# Nanobody replacements against a CarD-like protein

The target is a CarD-like/TRCF RNAP-interacting domain-containing protein from unclassified Candidatus Fermentibacteria.

Target sequence: MRFLVSDMVVHPIHGAGTISEISVKNISGECTECVVVDLMVGNAGVLLPVDSLEDTGLRHIVDESTLDAALGMLADKPRELPGDWRRRIENLRERVHSGDPRLVATAVRDIVARAGHSKVNPSEKRVLSEAIGVLAGEVALVKKMDVTTARRLVERRAGVHPDV

Starting nanobody, numbered sequentially: QVQLQESGGGLVQAGGSLRLSCAASGNTSDLIFMGWYRQAPGKEREFVAAIDDDGVAFYADSVKGRFTISRDNAKNTVYLQMNSLKPEDTAVYYCASLEFSYWGQGTQVTVSS

Predicted starting complex, target first:
């Protein structure tokens, strides 16, 4: 897969952003060709060596029909998460870091559903925040809106309530 | 399916006002997030404003303070009140359901100097 400046991309861990620069950087005394991705969430840049891009799982944003399907899944009937909290976190992280917005959406759906009837620990809250951020960043790019609006859209579809 | 119909476009002088309406029909129960985009000649479509079913509104920086989005859930209608219009606001304005990608056919707004 080839990447160019101005491409809209998603990093499985860091989320969605736009390639602002492809240039040679001096990293610890070595000149390395790097891609700079300006992230939608966190207003930060991520520097990725070009030689490592396939290993990182960096991809272009999905088309609108794929994203619409993912947003629809936020409201689907939730699936029960593993009872053991370590297995639960592992399951959720695998979905969130999969690079597939549909799997990310199912992680959001299932954590939100669990929060409605069980206590959600800090690790689960962190995974939820990460998943919403990754999904919201991609929504913002695909639908051409700011990330604050995109986050609200994701939260409203998922049924995330401000503290109650 | 959902059909979206815009109305209220037209020609107005700079500094003037227009109010756009977007009526939704069909299976509207899932329309949580509605909004407006616009497309000027030779430019890409851009976000203008959005509102959720609780009435929480969001605006592009270029229209903040001049445009107000509102919603009447009983009528399944979204409104865009456009004040202090500038020639730069000239575009076709599209109503949209943001999470399902339903689009209206668009209504022309032209702001003359």
């Amino acid at each position: 897969m080839r990447f160019l400046v101005s491409d809209m991309v998603v990093h499985p861990i860091h989320g969605a952003g736009t390639i602002s620069e492809i240039s040679v950087k001096n990293i610890s005394g070595e000149c390395t060709e790097c891609v700079v991705v300006d992230l939608m969430v966190g207003n930060a840049g991520v520097l990725l060596p070009v030689d490592s891009l396939e290993d990182t799982g960096l991809r272009h944003i999905v088309d609108e029909s794929t994203l619409d399907a993912a947003l629809g899944m936020l409201a689907d009937k939730p699936r029960e998460l593993p009872g053991d909290w370590r297995r639960r976190i592992e399951n959720l992280r695998e979905r969130v870091h999969s690079g597939d917005p549909r799997l990310v959406a199912t992680a959001v759906r299932d954590i939100v559903a669990r929060a409605g009837h069980s206590k959600v620990n800090p690790s689960e809250k962190r995974v939820l925040s990460e998943a919403i951020g990754v999904l919201a960043g991609e929504v913002a790019l695909v639908k051409k809106m700011d990330v604050t609006t995109a986050r609200r859209l994701v939260e409203r579809r998922a049924g995330v309530h401000p503290d109650v | 399916q959902v059909q979206l119909q815009e109305s209220g476009g037209g020609l107005v002088q700079a500094g003037g006002s227009l109010r756009l309406s977007c009526a939704a029909s069909g299976n509207t129960s899932d329309l949580i997030f509605m909004g407006w985009y616009r497309q000027a000649p030779g430019k890409e479509r851009e976000f203008v404003a959005a509102i959720d079913d609780d009435g929480v509104a969001f605006y592009a920086d270029s229209v903040k303070g001049r445009f107000t989005i509102s919603r009447d859930n009983a009528k399944n209608t979204v409104y865009l009140q456009m004040n202090s219009l500038k020639p730069e606001d000239t575009a076709v304005y599209y109503c949209a359901s943001l999470e399902f990608s339903y689009w209206g056919q668009g209504t022309q707004v032209t702001v003359s100097s």

All structures and binding outcomes here are predicted rather than measured.

## Trial 1: valine in place of Phe33, leucine in place of Phe58

The binder's Phe33 (CDR1) rests on target Arg152 and Leu153, and its Phe58 (CDR2) on target Thr148, Thr149 and Arg152. Is this variant predicted to bind more strongly or weakly than its parent, the starting design?

Result: Far more weakly, so the parent stays. No reliable pose emerges. The smaller side chains may leave gaps against the helix, but neither can be blamed alone.

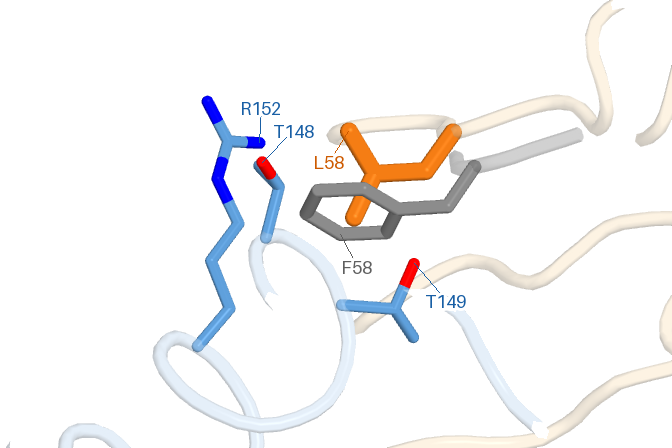
Leucine (orange) in place of Phe58 (gray), with target Thr148, Thr149 and Arg152 (blue). In every panel, a dashed line is a polar contact in that particular model; the discussion ignores those that don't recur across predictions.

## Trial 2: glutamate in place of Asp54

In CDR2, Asp54 forms salt bridges with target Arg152 and Arg156. How would you characterise the variant's predicted binding?

Result: Improved, and this becomes the parent. Glu54 keeps both bridges and also lies against Arg156, probably thanks to its extra methylene. That apparently outweighs losing binder Asp52's bridge to target Arg156 and binder Glu99's packing against target Leu153.

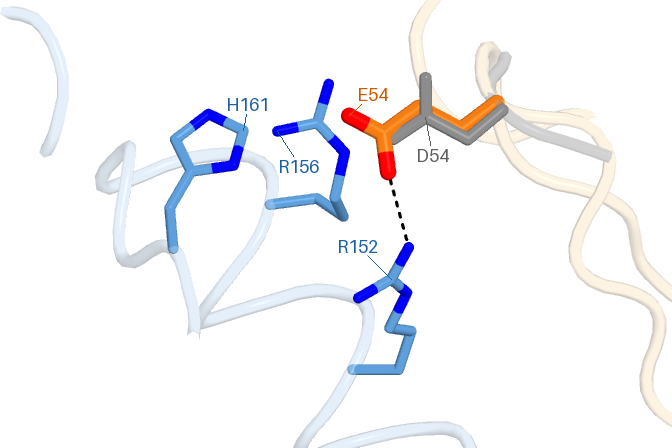
Glutamate in place of Asp54, with target Arg152, Arg156 and His161.

## Trial 3: asparagine in place of Glu54

The parent's Glu54 pairs with target Arg152 and Arg156. Is predicted binding impaired by a neutral amide here?

Result: Yes, impaired, so Glu54 stays. Asn54 only grazes the arginines, although binder Asp52 regains its second bridge. Since the similarly sized aspartate bridges both, the missing charge is the likely cause.

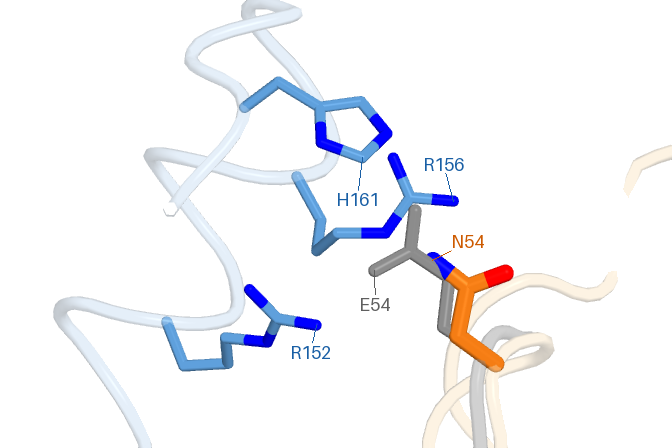
Asparagine in place of Glu54, with target Arg152, Arg156 and His161.

## Trial 4: leucine in place of Ile32, valine in place of Leu98

Ile32 (CDR1) touches target Arg157. Leu98 (CDR3) sits against target Met145 and Leu153, its backbone hydrogen-bonded to Lys143. Is modelled complex formation favoured or disfavoured?

Result: Neither, and the parent stays. Leu32 still meets Arg157, while Val98 loses Met145 but keeps Leu153 and the backbone bond. These conservative replacements seem to preserve enough contact.

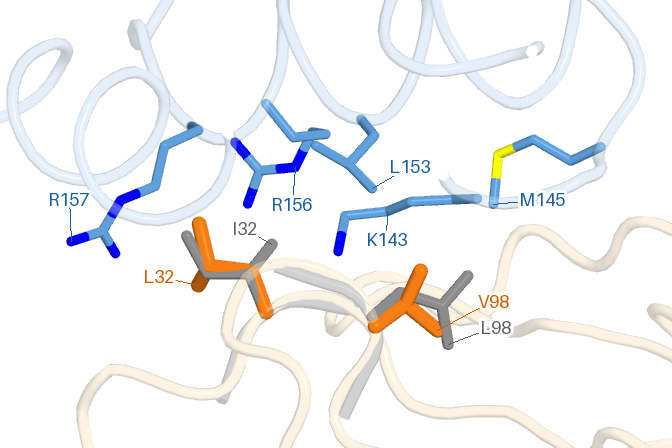
Valine in place of Leu98 and leucine in place of Ile32, with target Lys143, Met145, Leu153 and Arg157.

## Trial 5: arginine in place of Glu99

Glu99 (CDR3) only brushes target Asp68, Leu71, Lys143 and Leu153. Is the variant a stronger or weaker predicted binder?

Result: Much weaker, and it is dropped. With no dependable pose, contacts cannot explain why. A long, positive side chain may be repelled by target Lys143 and Arg157.

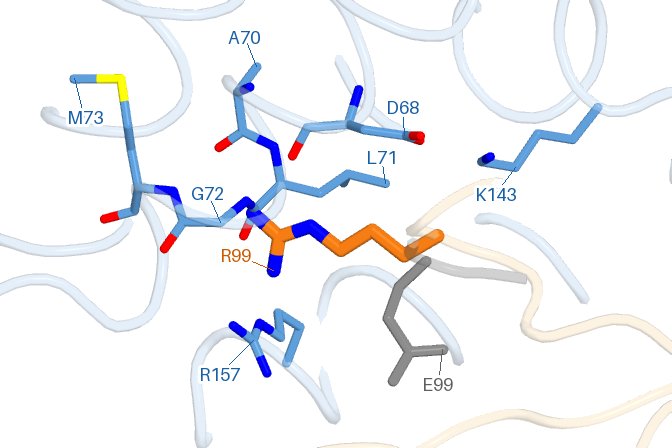
Arginine in place of Glu99, laid onto the parent's pose, with target Asp68, Leu71, Lys143 and Arg157.

## Trial 6: serine in place of Leu98, threonine in place of Ser101

In CDR3, Leu98 contacts target Lys143, Met145 and Leu153, while Ser101 hydrogen-bonds to target Glu64, Asp68 and Lys143. What happens to predicted binding?

Result: It is greatly impaired, and the parent stays. Ser98 holds no steady contact and Thr101 loses the hydrogen bonds. New contacts, including binder Asp30's salt bridge to target Arg157, evidently do not compensate. Lost hydrophobic bulk, threonine's added methyl or both could be responsible.

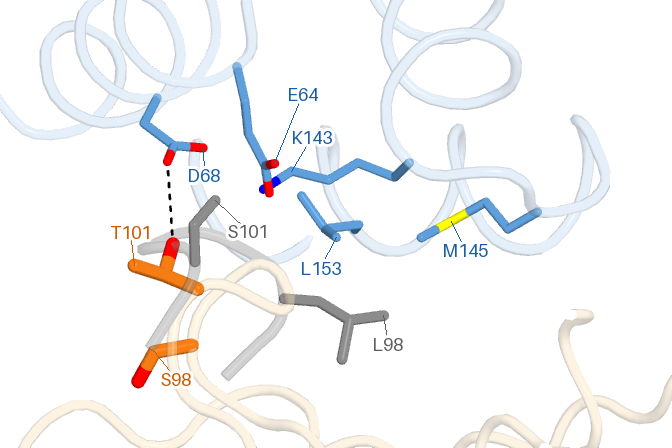
Threonine in place of Ser101 and serine in place of Leu98, with target Glu64, Asp68, Lys143, Met145 and Leu153.

## Trial 7: glutamine in place of Asp30

Asp30 (CDR1) scarcely reaches target Arg157. Is predicted binding impaired by removing its charge?

Result: No, it is preserved, and the parent stays. Gln30 makes the same marginal contact, suggesting that this charge contributes little.

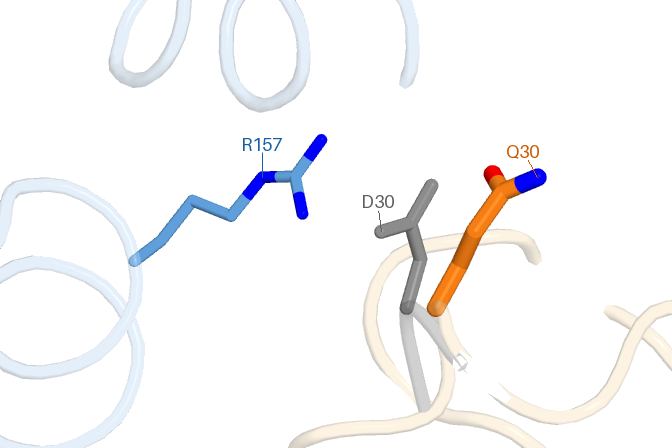
Glutamine in place of Asp30, with target Arg157.

## Trial 8: histidine in place of Phe58, isoleucine in place of Leu98

Binder Phe58 covers target Thr148, Thr149 and Arg152; binder Leu98 lies against target Met145 and Leu153. Is modelled complex formation favoured or disfavoured?

Result: Favoured, and both replacements carry forward. His58 packs against Thr149 and Arg152, its polar ring adding a hydrogen bond to Thr149. Ile98 keeps leucine's contacts and adds packing against target Lys143. Either could account for the gain.

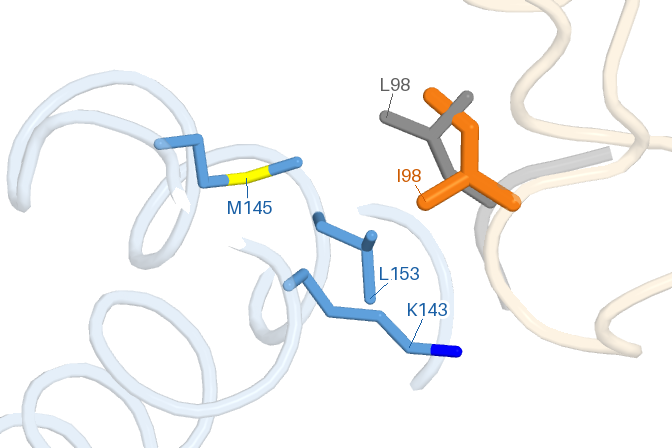
Isoleucine in place of Leu98, with target Lys143, Met145 and Leu153.

## Trial 9: methionine in place of Phe33

Binder Phe33 now rests on target Arg152, Leu153 and Arg156. Is predicted binding stronger or weaker with methionine?

Result: Stronger, making this the parent. Met33 contacts target Thr149, Arg152 and Leu153; its flexible chain may fit the helix better than a rigid ring. Elsewhere, binder Glu99 takes over from Ile98 against target Leu153, and binder Ile32 leaves target Arg157.

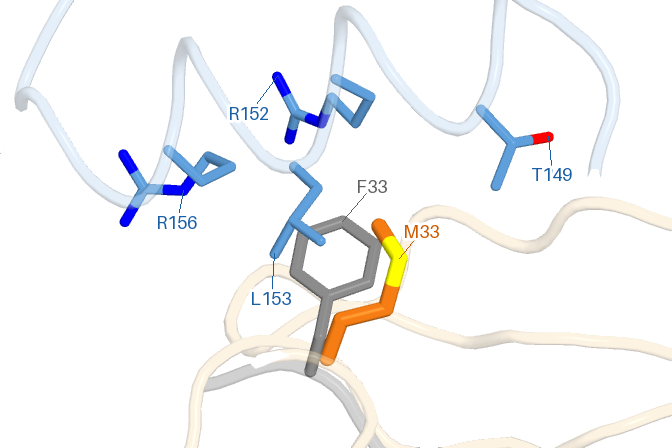
Methionine in place of Phe33, with target Thr149, Arg152, Leu153 and Arg156.

## Trial 10: tryptophan in place of Ile32

Binder Ile32 leans on target Arg156. How would you characterise the variant's predicted binding?

Result: Severely impaired, so Ile32 stays. The variant finds no convincing pose, perhaps because the indole is too bulky to fit beside the helix.

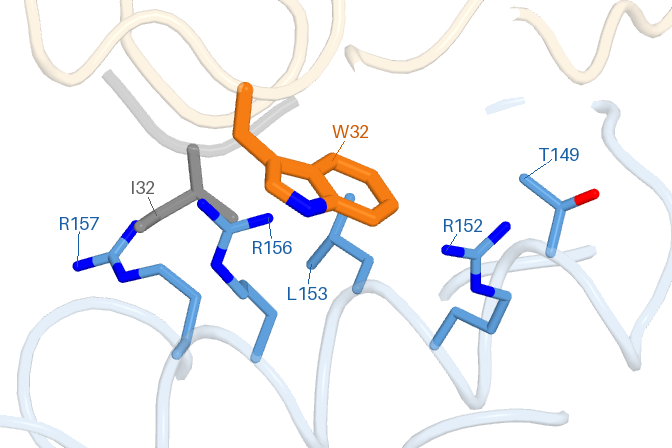
Tryptophan in place of Ile32, with target Leu153, Arg156 and Arg157.

## Trial 11: glutamate in place of Asp53

Asp53 (CDR2) forms a salt bridge with target Arg156. Does lengthening it impair predicted binding?

Result: No, it is preserved, and the parent stays. Glu53 makes the same bridge but, unlike Glu54, adds no packing, which may explain the lack of gain.

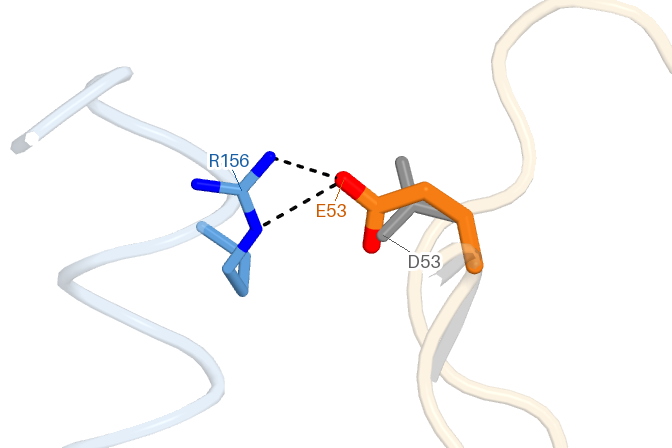
Glutamate in place of Asp53, with target Arg156.

## Trial 12: valine in place of Ile32

The parent's Ile32 touches target Arg156. Does valine favour or disfavour modelled complex formation?

Result: Neither, so Ile32 remains. Val32 meets both Arg156 and Arg157 of the target. Modest aliphatic side chains appear interchangeable here.

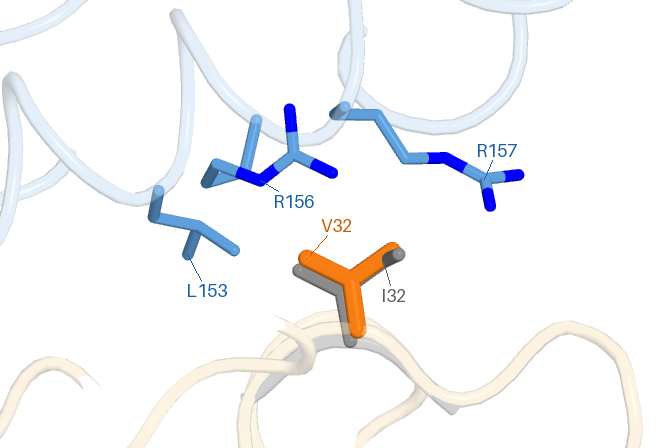
Valine in place of Ile32, with target Leu153, Arg156 and Arg157.

## Trial 13: tyrosine in place of His58

Binder His58 packs against target Thr149 and Arg152, hydrogen-bonding to the threonine. Is the variant a stronger or weaker predicted binder?

Result: Neither, about on par with the parent, which stays. Tyr58 loses the bond but reaches target Thr148, while binder Val56 loses its packing against Arg152. The hydrogen bond therefore seems dispensable.

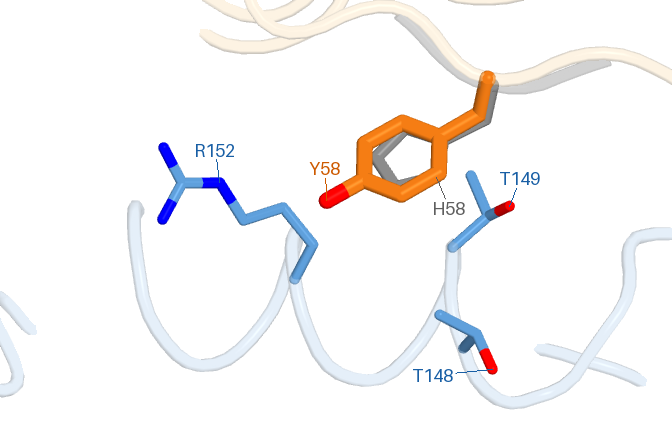
Tyrosine in place of His58, with target Thr148, Thr149 and Arg152.

## Trial 14: asparagine in place of Asp52, tryptophan in place of Phe100

Asp52 (CDR2) bridges to target Arg152 and rests against Arg156. Phe100 (CDR3) skims target Asp68 and Arg157. What is the predicted binding outcome?

Result: Greatly impaired binding, and neither replacement is kept. No trustworthy pose remains. A lost salt bridge or crowding by tryptophan could explain this, and the trial cannot separate them.

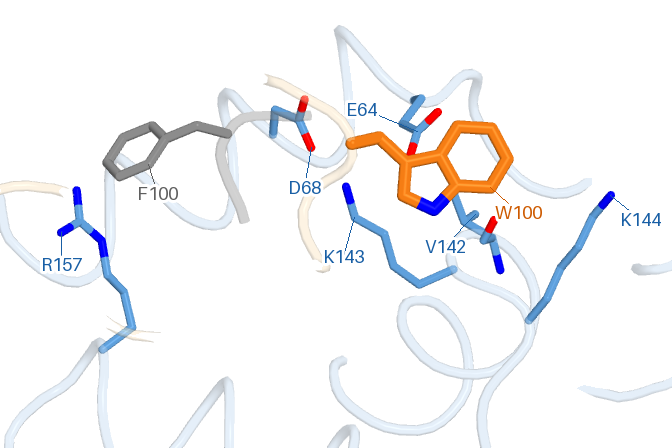
Tryptophan in place of Phe100, laid onto the parent's pose, with target Glu64, Asp68, Lys143 and Arg157.

## Trial 15: alanine in place of Val56

Val56 (CDR2) sits against target Arg152. Is predicted binding impaired by trimming it?

Result: No, it is preserved, and the parent stays. Ala56 hardly reaches Arg152, so this packing probably matters little.

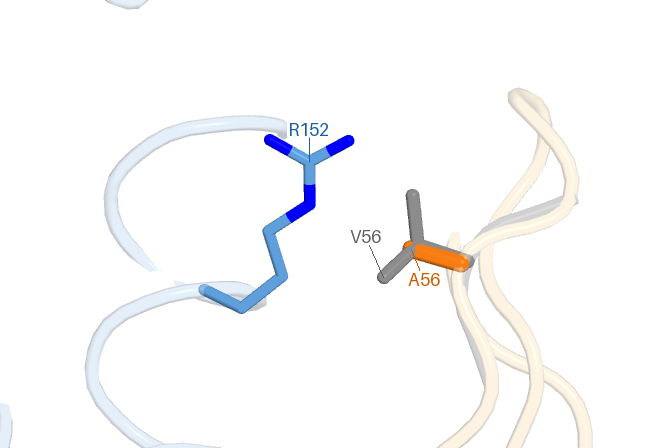
Alanine in place of Val56, with target Arg152.

## What this target wants from a binder

The best design, from trial 9, carries Met33, Glu54, His58 and Ile98. It has a confidently modelled interface and is predicted to bind far better than the start.

Final sequence: QVQLQESGGGLVQAGGSLRLSCAASGNTSDLIMMGWYRQAPGKEREFVAAIDDEGVAHYADSVKGRFTISRDNAKNTVYLQMNSLKPEDTAVYYCASIEFSYWGQGTQVTVSS

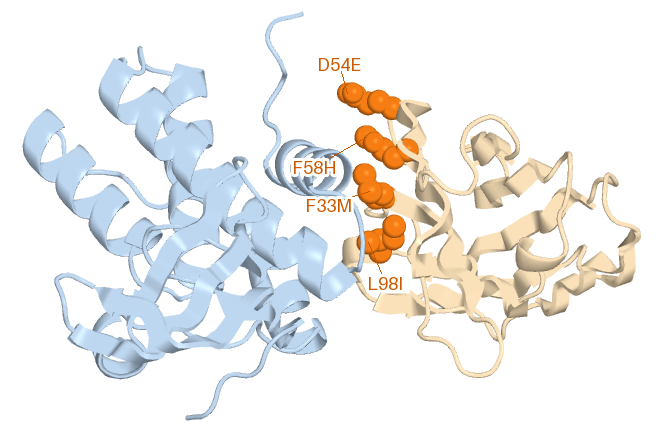
The final complex, with the target pale blue, the binder pale orange and the replaced side chains as orange spheres.

The predictions favour acids at binder positions 52 to 54, especially glutamate at 54, facing target Arg152 and Arg156. Along the same helix they favour methionine at binder position 33, histidine or tyrosine at 58, and a modest aliphatic residue at 32.

Around target Lys143 and Met145, the favoured designs have an aliphatic residue at binder position 98 and keep Ser101's hydrogen bonds. Framework Tyr37, Glu44 and Phe47 contact target Lys143, Lys144 and Met145 respectively, but remain untested.

The predictions disfavour asparagine at binder position 54, arginine at 99 and tryptophan at 32. They also disfavour Val33 with Leu58, Ser98 with Thr101, and Asn52 with Trp100, each tested only as a pair.